A minibinder against an HPt domain

The binder covered a mostly helical face of an HPt domain-containing protein from Parabasalia. Leucine, methionine and glutamate side chains lay at one end, small residues in the middle, and histidines and basic residues at the other end.

Target sequence: MTRESLREEPVIDEEIVEQNLELMDAKFPDELMEEWNVTIIPLIHEVIDNFAKLDDMDCYQKAHKCAGSALQIGANQLGQALRTVSHLRKGGQFEPAKEIMEDVPGYLEAFEKIVAESK

Starting binder, 83 residues: PSLEEQIAAIKAEMDEKDARAAALAREQYRRDLREDEERGLAGGERGEELRRFHRSQLFASLGQIWQEVDDEFMERVEEAEAQ

Co-folded model of the target and the binder:
């Protein structure tokens, strides 16, 4: 995906969030949000803050883990962006990955706002 | 087909594989909940513990499915790029 197409992605995967609500009576189940808040959000910040210092394999592995967790909880835009960053870094394409990574803090903020409003 | 077209076809195939496996995992979760009710185990604190266990198992399965599918996607993309 491109930087431009990622900006147009829905913030939320509505299908996942509605399935969680139907099956578990919660759009964002505690079992997922605990790992998200304790482990994944700090890891996202580590990737953001240290992006230029992380070598390609380290950045790939960390962004890949964050992407999987984000997509699992319905953070579509954020998850697709982190997935794209992880794939680009694995391929040694630092500059395209950096451009997308510049948008990631905004994607995280957008998702977290929706989570906060759902409480 | 162009490299771009090959990658798009691989992605579509992987997205379908992920969706099918995830749907089966969610169906199993629905079955687990029905079985708890049929066995009279759904009530009270113990019923809530069982539901939390089932949710944890579902989320572990979904995470594993995604990781395996994305790993396969990247492997197939690398193969296409090497040709």
């Amino acid at each position: 995906m491109t930087r431009e197409s990622l900006r147009e992605e829905p913030v939320i995967d509505e299908e996942i969030v509605e399935q969680n609500l139907e099956l578990m009576d919660a759009k964002f189940p505690d079992e997922l949000m605990e790992e998200w808040n304790v482990t994944i959000i700090p890891l996202i910040h580590e990737v953001i803050d240290n992006f230029a210092k992380l070598d390609d394999m380290d950045c790939y592995q960390k962004a890949h883990k964050c992407a999987g967790s984000a997509l699992q909880i319905g953070a579509n835009q954020l998850g697709q962006a982190l997935r794209t960053v992880s794939h680009l870094r694995k391929g040694g394409q630092f500059e395209p990955a950096k451009e997308i990574m510049e948008d990631v803090p905004g994607y995280l903020e957008a998702f977290e706002k929706i989570v906060a409003e759902s409480k | 087909p162009s490299l771009e077209e090959q990658i798009a076809a691989i992605k579509a195939e992987m997205d379908e594989k992920d969706a099918r496996a995830a749907a089966l995992a969610r169906e199993q979760y629905r079955r687990d909940l029905r079985e708890d009710e049929e066995r009279g185990l759904a009530g009270g604190e113990r019923g809530e513990e069982l539901r939390r266990f089932h949710r944890s198992q579902l989320f572990a399965s979904l995470g594993q499915i995604w990781q395996e599918v994305d790993d396969e996607f990247m492997e197939r993309v690398e193969e296409a790029e090497a040709q």

Every structure and outcome here was computed rather than measured, each effect coming from a comparison of modelled interfaces. Each candidate was built from, and judged against, the best design so far, called the template. Changed residues belong to the binder, and their contact partners to the target.

1. The first candidate changed tryptophan 66 to isoleucine, glutamine 67 to methionine and aspartate 70 to serine, all in helix 2. Trp66 had covered His64, Ala67, Gly68, Leu71 and Arg83, and Gln67 had grazed His64. Asp70 had hydrogen-bonded to His64 and His87 and paired with Arg83. With these changes, predicted engagement was preserved, and the starting design remained the template. Ile66 met Gly68, Leu71 and Gln72, and Met67 met His64, so new packing may have offset the lost polar bonds.

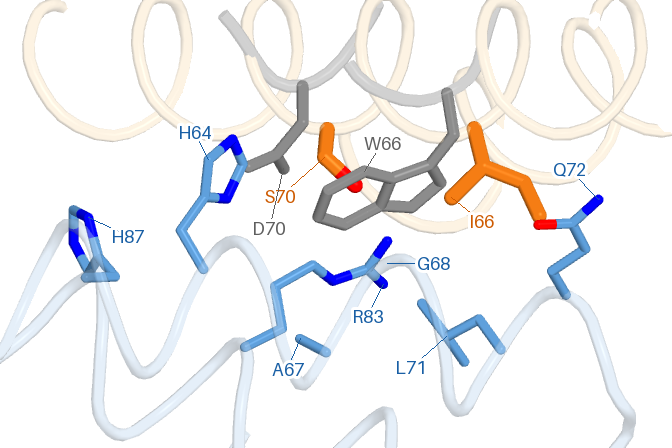
Tryptophan 66 to isoleucine and aspartate 70 to serine near target His64, Leu71 and Arg83, with old side chains gray, new ones orange and target residues blue. In every panel, a dashed line is a polar contact in that particular model; the text follows the consensus of the predictions, so the two can differ.

2. Arginine 30 to tryptophan replaced a helix 1 residue resting on the target's Leu23. Predicted binding dropped steeply. The binder could not be placed reliably, leaving no contacts to explain why.

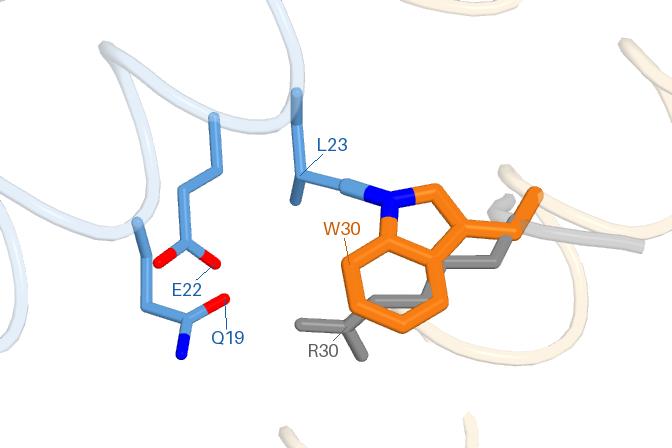
Arginine 30 to tryptophan, with target Gln19, Glu22 and Leu23.

3. Aspartate 15 to valine and tyrosine 29 to glutamate in helix 1 accompanied methionine 74 to glutamine in helix 2. Asp15 had brushed Arg83, Tyr29 had lain against Leu23 and Met24, and Met74 against His87. The changes rendered the modelled binder far less sticky. Its position became uncertain; making two packing residues more polar may have contributed.

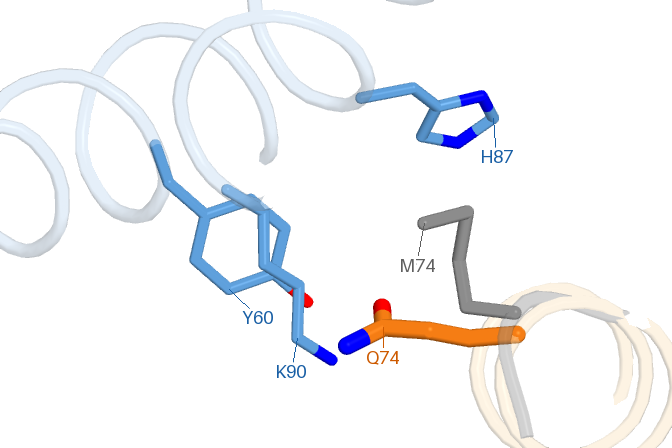
Methionine 74 to glutamine, with target Tyr60, His87 and Lys90.

4. Aspartate 71 to phenylalanine altered a helix 2 residue that skimmed the target's Tyr60 and His64. The expected effect on affinity was beneficial, and this candidate became the template. Phe71 only grazed Lys90, so its contacts did not explain the gain.

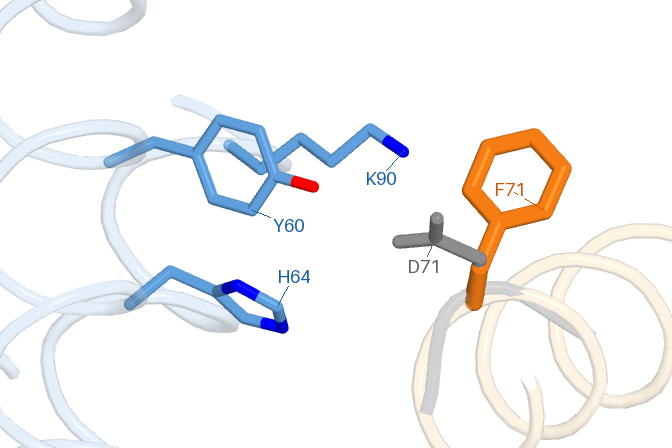
Aspartate 71 to phenylalanine, with target Tyr60, His64 and Lys90.

5. Arginine 26 to leucine replaced a helix 1 residue that hydrogen-bonded to Gln19 and leaned on both Gln19 and Leu23. The computed verdict was a loss. Leu26 kept only the packing against Gln19, probably because it was shorter and its side chain could not donate a hydrogen bond.

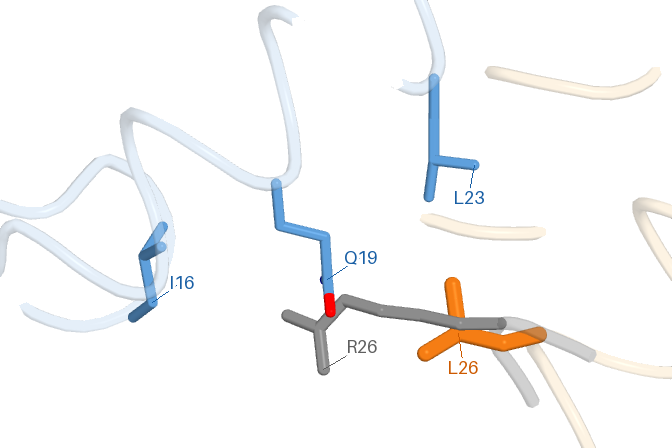
Arginine 26 to leucine, with target Ile16, Gln19 and Leu23.

6. This candidate changed arginine 26 to asparagine, leucine 58 to methionine and aspartate 70 to histidine. Arg26 had engaged Gln19 and Leu23, Leu58 in helix 2 had brushed Met24, and Asp70 had held His64, His87 and Arg83. Once the binder took these on, predicted engagement was severely impaired. No dependable arrangement emerged; losing the charge that paired with Arg83 was one possible cause.

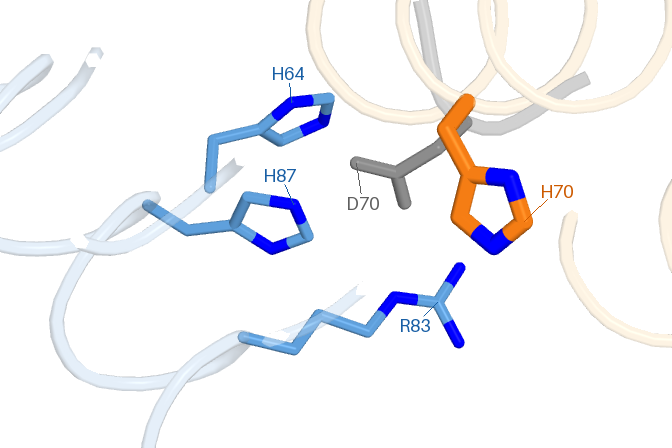
Aspartate 70 to histidine, with target His64, Arg83 and His87.

7. Tryptophan 66 to glutamine removed the ring covering the target's Ala67, Gly68 and their neighbours. Computed binding fell sharply, and the complex could not be modelled with confidence. Such small target residues leave a shallow surface, which a broad ring probably covered better than a flexible polar chain.

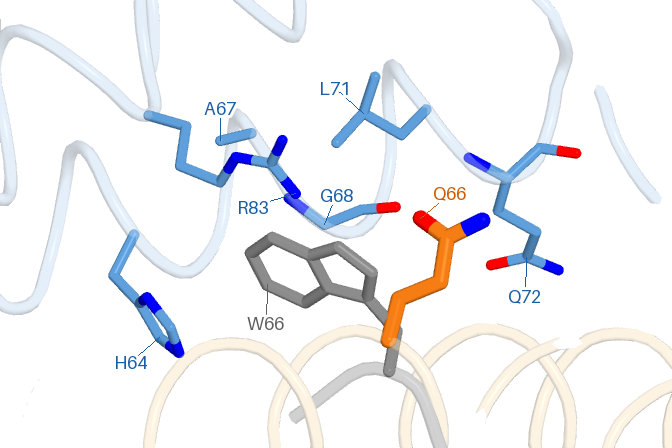
Tryptophan 66 to glutamine, with target Ala67, Gly68 and Leu71.

8. Tryptophan 66 to aspartate put an acid in place of the same ring, which also reached Leu71 and Arg83. This left the binder much less sticky in the prediction. Asp66 formed a salt bridge with Arg83 but lost the ring's packing, suggesting that a charge pair could not replace nonpolar coverage.

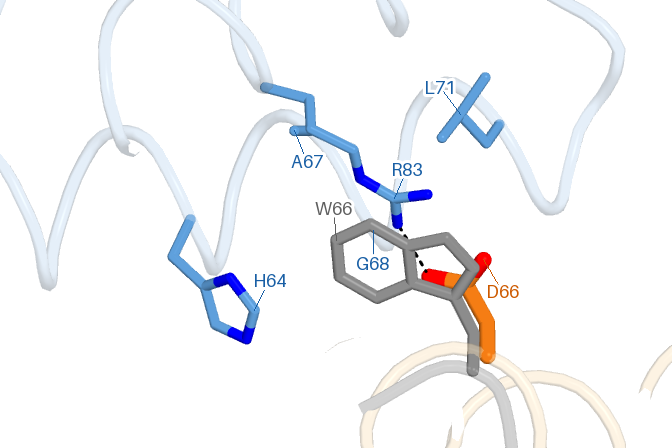
Tryptophan 66 to aspartate, with target Gly68, Leu71 and Arg83.

9. Glycine 63 to serine added a side chain where helix 2 just reached the target's Gln72. The predicted effect on affinity was favorable, and the change joined the template. Ser63 lightly touched Gly68, Ser69 and Gln72. Elsewhere, the binder's Tyr29 gained a hydrogen bond to the Leu23 backbone, Arg52 met Glu31 and Leu58 met Met24, while Phe59 left Met24 and Pro29. The benefit may have come from this resettling.

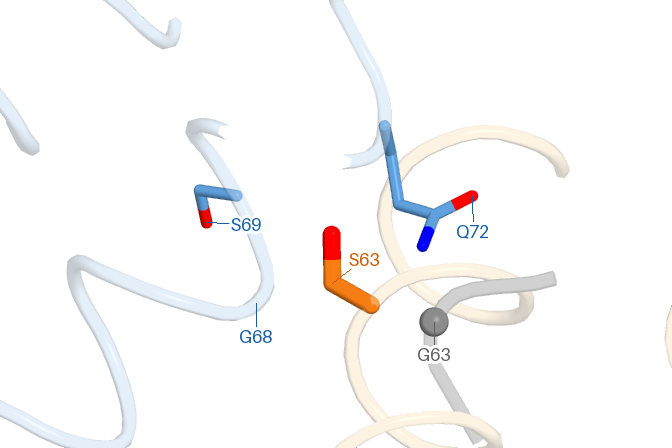
Glycine 63 to serine, with target Gly68, Ser69 and Gln72.

10. Serine 56 to arginine, phenylalanine 59 to tryptophan and phenylalanine 73 to tyrosine came together in helix 2. Ser56 had grazed Glu31; Phe59 had sat against Leu32, Glu35, Ser69, Gln72 and Ile73; Phe73 had rested on His87. The modelled verdict was a large loss. Arg56 paired with Glu34, Trp59 hydrogen-bonded to Glu35 and Tyr73 stayed on His87. However, the binder's Leu58, Gln67 and Phe71 lost packing, which perhaps outweighed the new bonds.

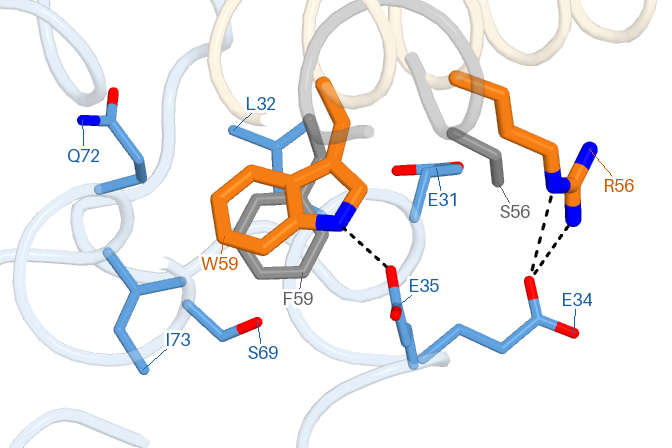
Phenylalanine 59 to tryptophan and serine 56 to arginine, with target Leu32, Glu34 and Glu35.

11. Leucine 58 to isoleucine reshaped a side chain lying against the target's Met24. With this change, expected engagement was preserved, and the template was kept. Ile58 scarcely reached Met24, suggesting that this contact alone mattered little.

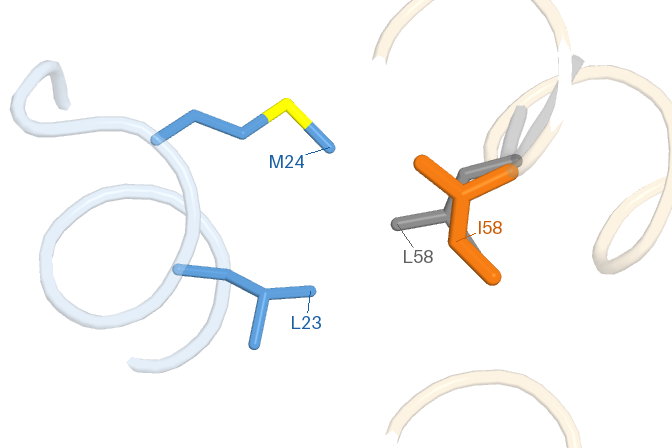
Leucine 58 to isoleucine, with target Leu23 and Met24.

12. Phenylalanine 59 to tryptophan, on its own, enlarged the ring set among Leu32, Glu35, Ser69, Gln72 and Ile73. Predicted binding dropped. Trp59 kept Leu32 and Gln72 and reached Met24, but lost the other partners. In this setting the larger ring apparently seated less well.

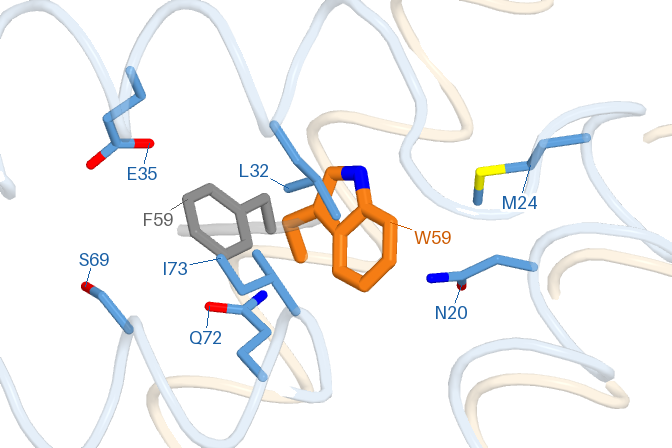
Phenylalanine 59 to tryptophan, with target Met24, Leu32 and Gln72.

13. This candidate changed arginine 26 to tyrosine, arginine 55 to isoleucine and phenylalanine 59 to leucine. Arg26 had engaged Gln19 and Leu23, Arg55 in helix 2 had bonded to the Met24 backbone and paired with Glu31, and Phe59 had spanned the site between Leu32 and Ile73. The changes made the modelled binder far less sticky. Tyr26 and Ile55 packed without the polar bonds, and Leu59 retained only Leu32. Any of these losses could have contributed.

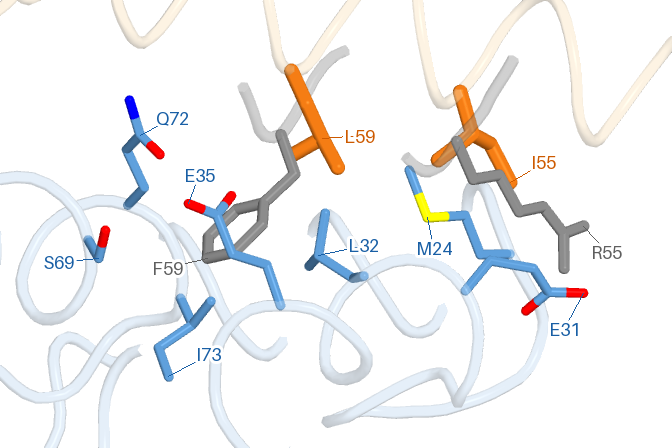
Phenylalanine 59 to leucine and arginine 55 to isoleucine, with target Met24, Glu31 and Leu32.

14. Leucine 62 to alanine shortened a helix 2 residue pressed against the target's Gln72. The computed effect on affinity was strongly detrimental. Ala62 still met Gln72, but the binder's Tyr29 lost Leu23 and its Arg52 lost Glu31. The leucine's bulk may have braced the helices in position.

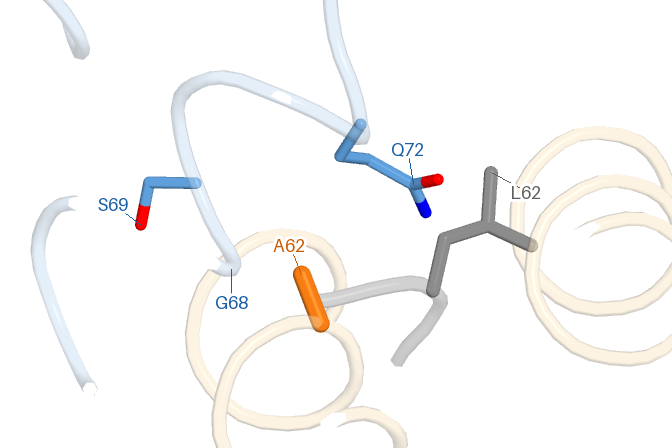
Leucine 62 to alanine, with target Gly68, Ser69 and Gln72.

15. Arginine 30 to leucine, arginine 55 to alanine and aspartate 70 to asparagine were combined. Arg30 had touched Leu23, Arg55 had held Met24 and Glu31, and Asp70 had linked His64, His87 and Arg83. The predicted verdict was a heavy loss. Leu30 still met Leu23 and Asn70 still bonded to His64, but the salt bridges to Glu31 and Arg83 vanished, along with hydrogen bonds to Met24 and His87. These losses plausibly acted together.

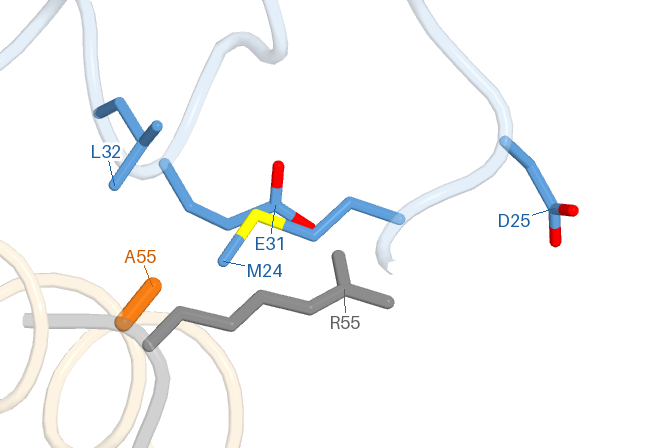
Arginine 55 to alanine, with target Met24, Asp25 and Glu31.

16. Serine 56 to arginine, phenylalanine 59 to tryptophan and alanine 60 to histidine came together in helix 2. Ser56 had grazed Glu31, Phe59 had lain between Leu32 and Ile73, and Ala60 had lacked a consistent partner. With these changes, predicted engagement was enhanced, and the candidate became the template. Trp59 kept all the phenylalanine's partners, added Trp36 and Ile40, and hydrogen-bonded to the Ser69 backbone. Arg56 lay against Glu31, and His60 bonded to Glu35. Since candidate 10 shared the other two changes, His60 may have helped seat the ring, although that candidate also differed at binder position 73.

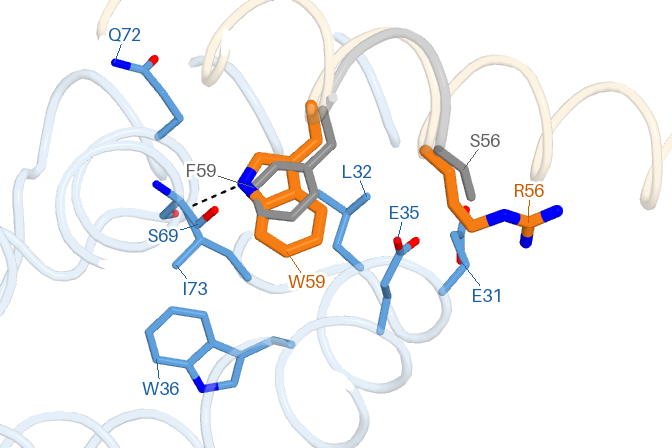
Phenylalanine 59 to tryptophan and serine 56 to arginine, with target Glu31, Trp36 and Ser69.

17. This candidate changed arginine 26 to methionine, arginine 55 to isoleucine and arginine 56 to glutamine. Arg26 had touched Leu23, Arg55 had bonded to Met24 and paired with Asp25 and Glu31, and Arg56 had rested on Glu31. Predicted binding stayed level, and the template was kept. All three replacements still packed against the target, while the binder's Arg51 took up the bonds to Met24 and Glu31, apparently standing in for Arg55.

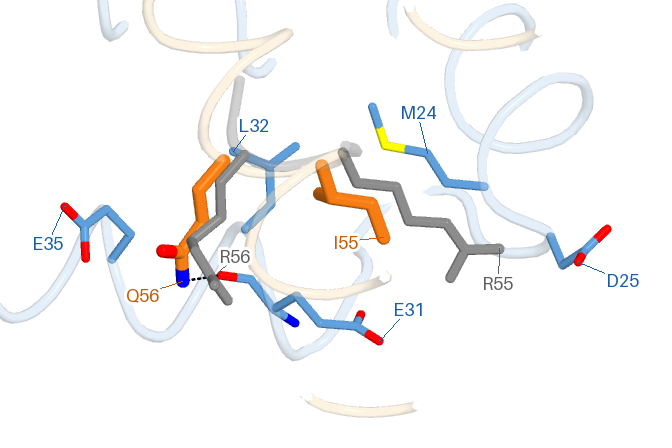
Arginine 55 to isoleucine and arginine 56 to glutamine, with target Met24, Glu31 and Glu35.

The best design was candidate 16, which carried serine 56 to arginine, phenylalanine 59 to tryptophan, alanine 60 to histidine, glycine 63 to serine and aspartate 71 to phenylalanine. Its interface was modelled with confidence, and its predicted binding was far better than the starting design's.

Final sequence: PSLEEQIAAIKAEMDEKDARAAALAREQYRRDLREDEERGLAGGERGEELRRFHRRQLWHSLSQIWQEVDFEFMERVEEAEAQ

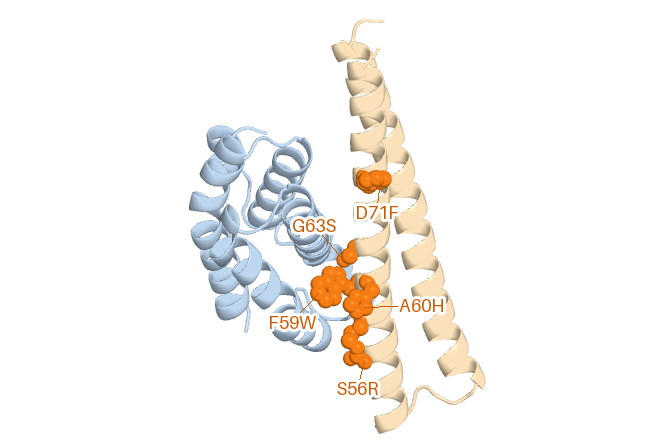
The whole final complex, with the target pale blue, the binder pale orange and side chains that differ from the start as orange spheres.

The predictions favored an interface carried by the binder's helix 2, with bulky nonpolar residues at its centre. Trp66 covered the target's Ala67 and Gly68, Leu62 lay against Gln72, and an aromatic ring at position 59 filled the site between Leu32 and Ile73. Tryptophan was favored at 59 only alongside Arg56 and His60. The binder's Ser63 and Phe71 each helped despite light contacts.

On either side, the predictions favored complementary charges: aspartate at binder position 70 facing Arg83 and the histidines, and an arginine at 55 or nearby facing Glu31. Replacing either was tolerated only in candidates that made other new contacts. On helix 1, they favored keeping Arg26, Tyr29 and Arg30 against the target's Leu23. They disfavored glutamine or aspartate at binder position 66, alanine at 62, tryptophan at 30, leucine at 26, and tryptophan introduced alone at 59.